# An antibody Fv against the phosphocarrier protein HPr

A strand glutamate, met by a cluster of hydrogen bonds from CDR-H2, is the landmark of this acidic site on HPr from Eubacteriales incertae sedis. Every structure and binding outcome here comes from prediction, and none from measurement.

Target sequence: MAEMHTKIKNKTGLHARPASAFTEFCKGYPNEITLLNGEKEINPKSIISILAGGISKGTELKVVVEGEDAGKVCREIAGFLDGLEG

Starting design: VH: EVQLVESGGGLVQPGGSLRLSCVASGLTFRRRRMSWVRQAPGKGLEWVSAISRRGSRTYYSDSVKGRFTISRDSSMNTLYLQMDSLRVEDTAVYFCAREMSLETSFFSVKHATLGYWGQGTLVTVSS VL: QSVVTQPPSVSAAPGQKVTISCSGGSFGDDLYGVSWYQQLPGTAPKLLIYDNNKRPSGIPDRFSGSKSGTSATLDITGLQTGDEADYYCGTGDDSGTAYVFGGGTKLTVL

H: and L: mark the antibody's heavy and light chains, and unprefixed residues are the target's. Numbering is sequential along each chain.

That glutamate is E32, held by H:S52, H:R53, H:R54 and H:S56. Heavy-chain arginines form salt bridges with E3, E39, E41 and E66, while CDR-H3 rests against M4, H5 and G71. Each design is made from, and compared with, the working design, the best so far.

## CDR-H1 and CDR-H3

Design 1, H:R30→Y + H:S108→F, is expected to leave affinity about unchanged. The tyrosine gives up the salt bridge to E39, while the phenylalanine packs against M4, G71 and R75. H:V109 trades its G71 contact for a backbone hydrogen bond with E3. Gains and losses may cancel, and the starting design stays.

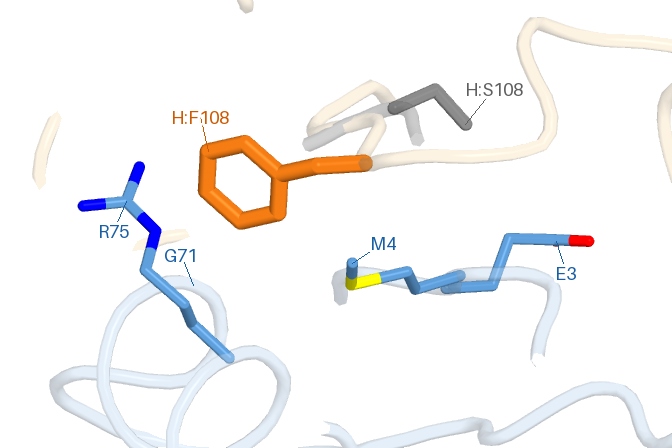
H:S108→F near E3, M4, G71 and R75, with the old side chain gray, the new one orange and target residues blue. Here and below, any dashes link polar atoms that lie close in one sampled model; a bond that most other predictions lack is treated as absent in the text.

## CDR-H2 and its neighbours

Design 2, H:R57→L + H:F106→Q, is expected to be a stronger binder and becomes the working design. The arginine bonded to the P30 backbone but sat near the positive K45. Leucine removes that like-charge pairing and packs against E32 and E66. In CDR-H3, glutamine replaces ring packing on H5 with a backbone hydrogen bond. Either change could outweigh the lost H:R32–E3 salt bridge and L:T97–G67 contact.

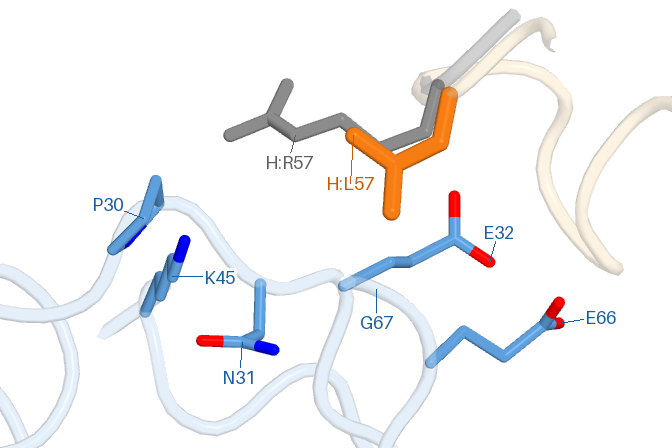
H:R57→L among P30, N31, E32, K45, E66 and G67.

Design 3 combines H:R54→S + H:G55→N + H:S105→N + H:Q106→G and is inferior by the score, so it is dropped. Serine still bonds to E32 but lacks the arginine's reach to I33, T34 and N43. Neither asparagine adds a firm contact, and glycine loses the backbone bond with H5. New CDR-H3 bonds to M1 and E3 apparently fail to compensate.

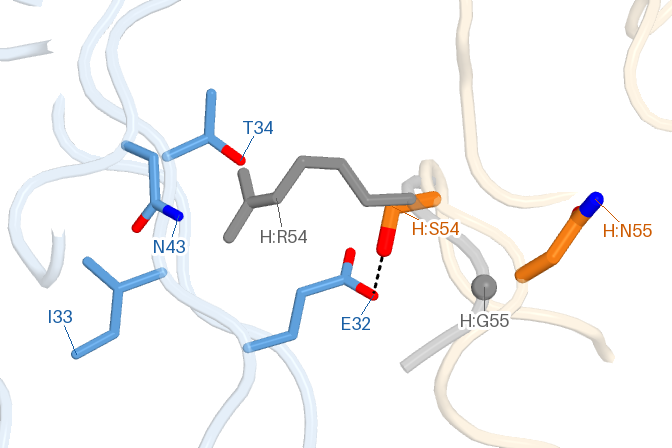
H:R54→S + H:G55→N beside E32, I33, T34 and N43.

In design 4, H:R54→L + H:L57→F + H:T104→S + H:K110→R is expected to reduce affinity and is not kept. Leucine retains the E32 contacts but has no polar tip for I33 and T34. Phenylalanine spreads onto N31 and G67, and serine only grazes H5. H:R110 keeps the E3 salt bridge but lets go of M1. Both replacements of H:R54 accompany a decline, suggesting its hydrogen bonds matter, though neither is tested alone.

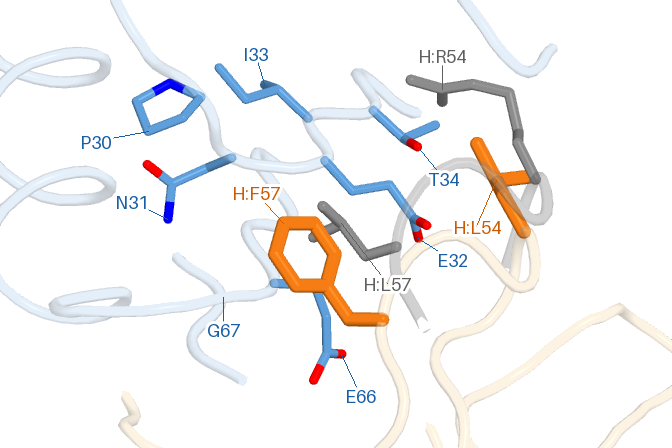
H:L57→F + H:R54→L near N31, E32, I33, T34, E66 and G67.

Design 5, H:S52→M + H:R53→Y + H:F107→M + H:S108→T, is expected to be a much weaker binder and is discarded. The complex cannot be placed reliably, so only the old contacts offer clues. H:S52 bonded to E32, H:R53 paired with E41, H:F107 packed against M4, G71, C74 and R75, and H:S108 made a backbone bond with E3. Methionine may crowd the serine's place, but no single cause is established.

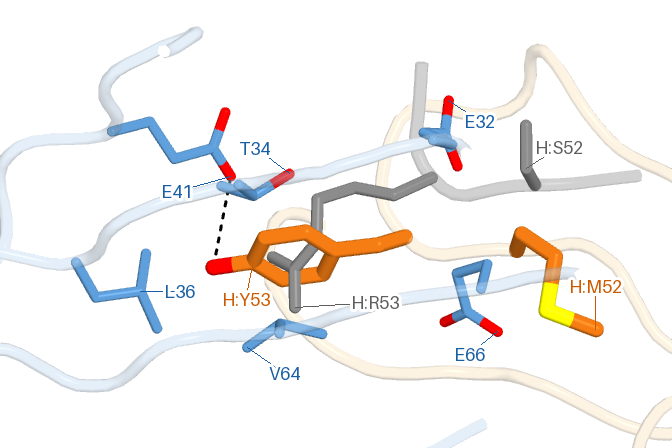
H:R53→Y + H:S52→M near E32, T34, E41 and E66.

With H:Y59→F + H:T104→V, design 6 is about level by the score, and design 2 remains the working design. Removing the tyrosine hydroxyl exchanges a hydrogen bond to the G67 backbone for ring packing there. Position 104 goes from brushing H5 and K62 to no stable contact. Neither hydroxyl appears essential here.

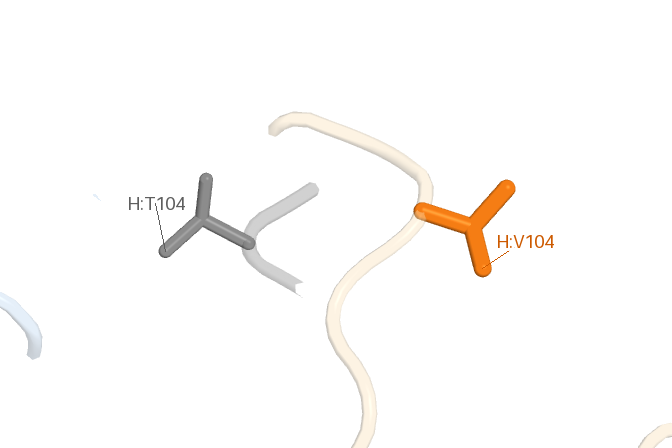
H:T104→V, with the old binder overlaid on the new pose and no target residue close enough to draw.

Design 7, H:L57→S + H:Y59→T, is expected to bind more weakly and is set aside. Serine only skims E32 and E66, and threonine falls short of G67. H:S52 gains packing on E32, but the smaller side chains probably leave this patch poorly covered.

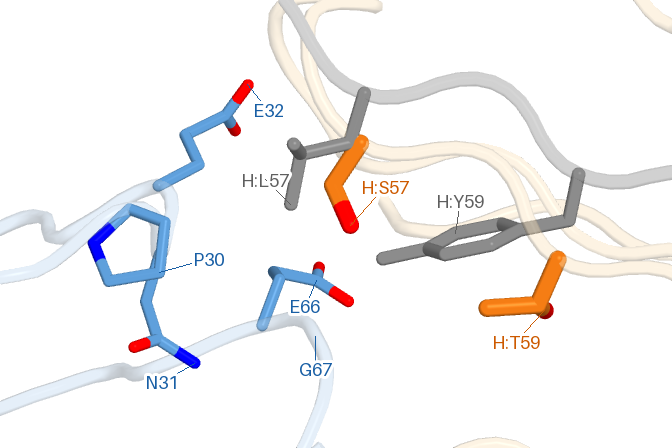
H:L57→S + H:Y59→T facing E32, E66 and G67.

## CDR-H3 and CDR-H2 across the strands

Design 8 carries H:Y59→F + H:S108→H + H:K110→Y + H:H111→L. It is superior by the score and becomes the working design. H:Y110 replaces the E3 salt bridge with a hydrogen bond and packing, while retaining its hold on M1. H:H108 preserves the backbone bond with E3, H:F59 and H:L111 make only glancing contacts, and H:R33 now packs against M1. Closer coverage of the N-terminus is a plausible explanation, though the mutations are not separated.

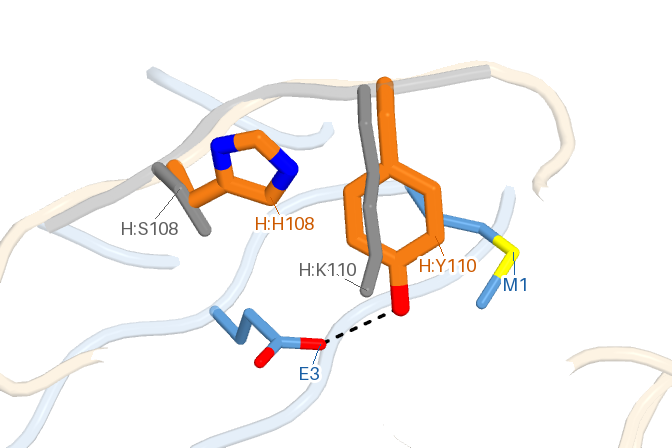
H:K110→Y + H:S108→H alongside M1 and E3.

Design 9, H:L57→Y + H:V109→I, is expected to reduce affinity sharply and is rejected. Tyrosine bonds to the P30 backbone and packs against N31, E32 and G67, but loses leucine's contact with E66. Isoleucine firms up light contacts with A2 and G71. These changes do not explain so large a drop.

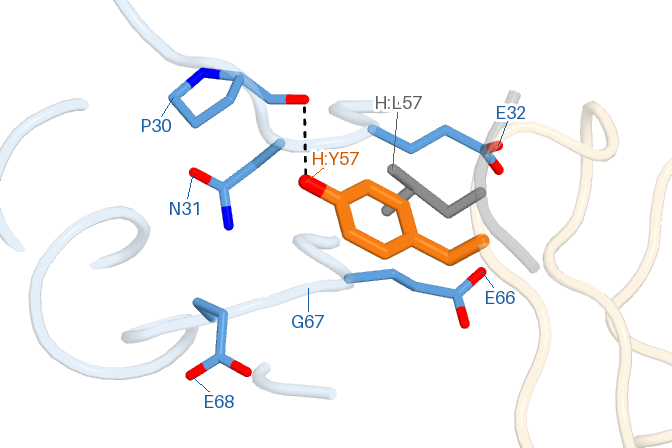
H:L57→Y among P30, N31, E32, E66, G67 and E68.

H:S52→H + H:T104→Q + H:S105→D + H:F107→Y makes design 10 far inferior by the score, and it is not retained. No dependable binding geometry emerges. The mutations disturb the H:S52 bond to E32, the H:F107 packing site and two residues beside H5, while adding negative charge near an acidic surface. As in design 5, positions 52 and 107 change together, so either could be responsible.

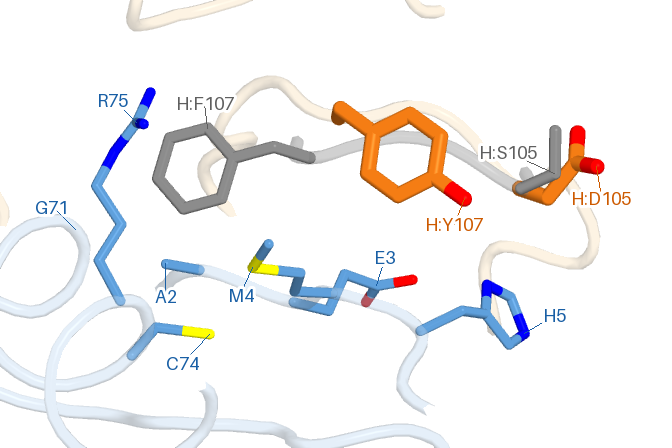
H:F107→Y + H:S105→D, overlaid on the earlier design's pose near M4, H5, G71, C74 and R75.

Design 11, H:R53→Y + H:F59→G + H:S105→K + H:Y110→G, is expected to be a far weaker binder, leaving design 8 in place. Tyrosine reduces the E41 salt bridge to a hydrogen bond. The glycines remove the rings beside G67, M1 and E3, and the H:R33–M1 and H:L102–K62 contacts also go. H:K105 gains a salt bridge with E60 and CDR-H1 finds new contacts, apparently too little to offset the losses.

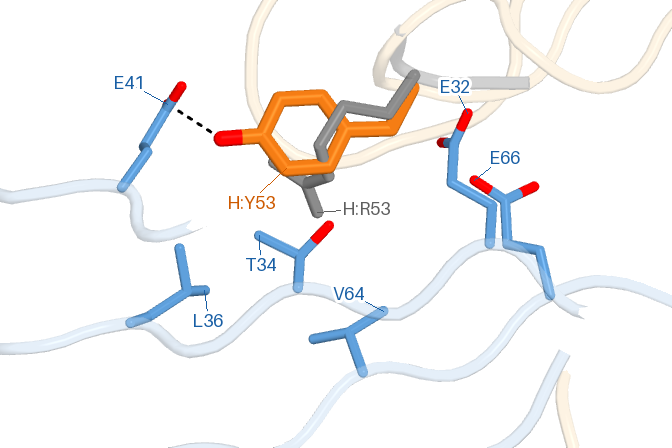
H:R53→Y near E32, T34, E41 and E66.

## The light chain

Design 12, L:Y32→G + L:G92→T, is expected to enhance affinity and becomes the working design. Neither position, in CDR-L1 and CDR-L3 respectively, holds a stable target contact before or after. Instead, H:S101 and H:L102 gain hydrogen bonds to E3, while heavy-chain packing on N43, M4 and M1 is partly lost. The effect is probably indirect, perhaps through a reseating of CDR-H3.

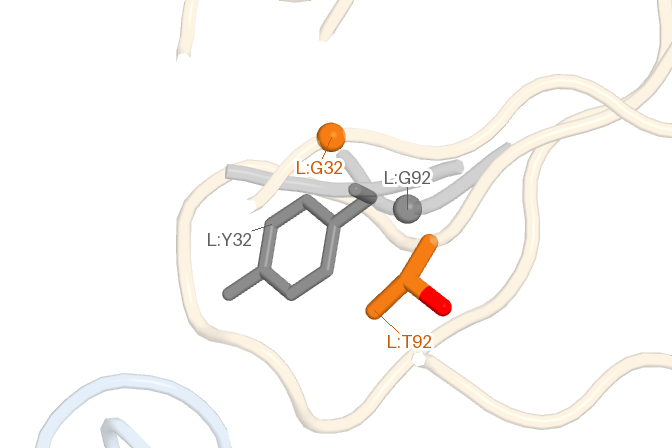
L:Y32→G + L:G92→T, with the old binder overlaid on the new pose and no target residue close enough to draw.

## Heavy-chain loops around the N-terminal strand

Design 13, H:R30→S + H:R33→Y + H:L57→N + H:S101→D, is expected to reduce affinity greatly and is dropped. Its placement on the target is unresolved. Previously H:R30 paired with E39, H:R33 packed against M1 and E66, H:L57 covered E32 and E66, and H:S101 bonded to E3 and K62. Removing two arginines and putting aspartate beside E3 likely worsens the charge match.

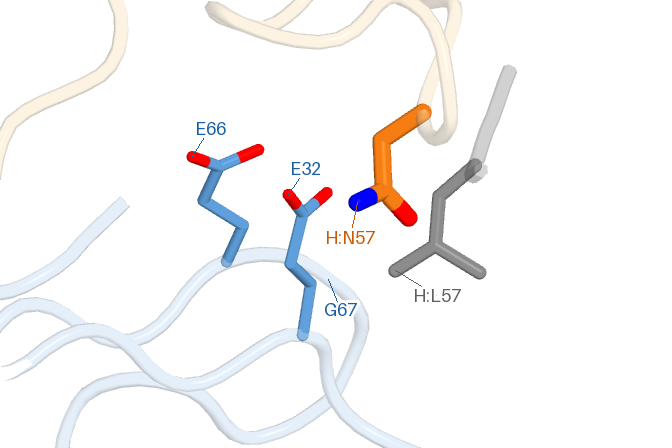
H:L57→N beside E32, E66 and G67.

Design 14, H:T28→S + H:T104→V, is inferior by the score and is not kept. Position 28 stays clear of the target. Valine packs against H5 and small contacts appear elsewhere, but H:L102 loses its grip on E3 and H5. The same valine was tolerated in design 6, so any cost may depend on the surrounding loop.

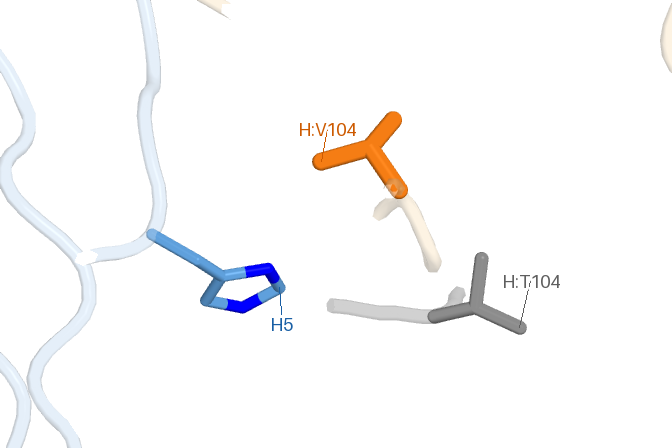
H:T104→V next to H5.

Design 15, H:E99→D + H:T113→K, is expected to be a much weaker binder and is discarded. The prediction yields no trustworthy complex. H:E99 packed against M1, whereas H:T113 had no stable target contact. Both lie near the base of CDR-H3, so a shorter acid or a long new cation might unsettle the loop.

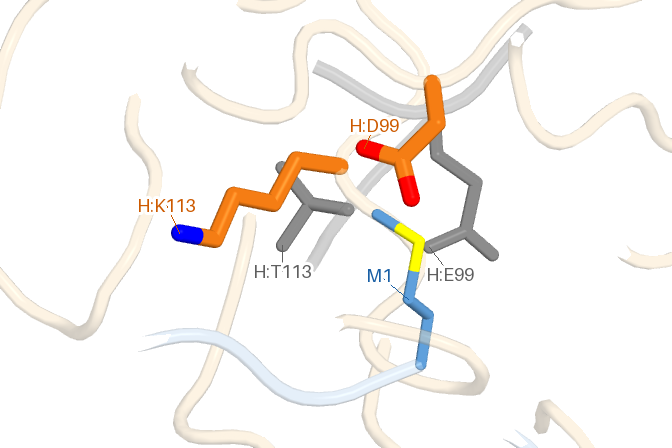
H:E99→D + H:T113→K, overlaid on the earlier design's pose near M1.

## The overall interface

Design 12 is the best overall, far superior to the start by the score and with a confidently predicted interface. It carries H:R57→L + H:Y59→F + H:F106→Q + H:S108→H + H:K110→Y + H:H111→L + L:Y32→G + L:G92→T.

Final design: VH: EVQLVESGGGLVQPGGSLRLSCVASGLTFRRRRMSWVRQAPGKGLEWVSAISRRGSLTFYSDSVKGRFTISRDSSMNTLYLQMDSLRVEDTAVYFCAREMSLETSQFHVYLATLGYWGQGTLVTVSS VL: QSVVTQPPSVSAAPGQKVTISCSGGSFGDDLGGVSWYQQLPGTAPKLLIYDNNKRPSGIPDRFSGSKSGTSATLDITGLQTGDEADYYCGTTDDSGTAYVFGGGTKLTVL

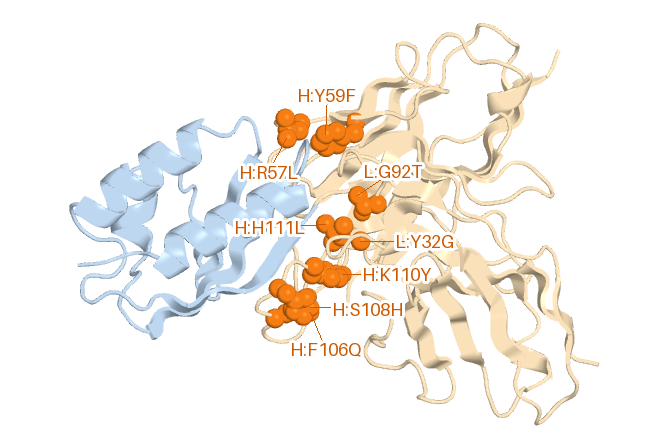
The final complex, with the target pale blue, the binder pale orange and side chains that differ from the start as orange spheres.

Since mutations always come in groups, preferences at individual positions are inferences. Around E32, the predictions favor small, polar H:S52, with H:R53 reaching E41 and H:R54 reaching I33 and T34. They favor a medium-sized hydrophobe, H:L57, over E32 and E66, and a ring at H:59 near G67. CDR-H1 supplies arginines for the acidic surface.

Along the N-terminal strand, they favor CDR-H3 backbone hydrogen bonds to M1, E3 and H5, supported by packing from H:E99, H:L102, H:F107 and H:Y110. The light chain adds an L:D30–R75 salt bridge and may help position that loop.

The predictions argue against bulk at H:52, aromatic or small polar residues at H:57, replacing H:R53 or H:R54, adding acids to CDR-H3, and disturbing that loop's base.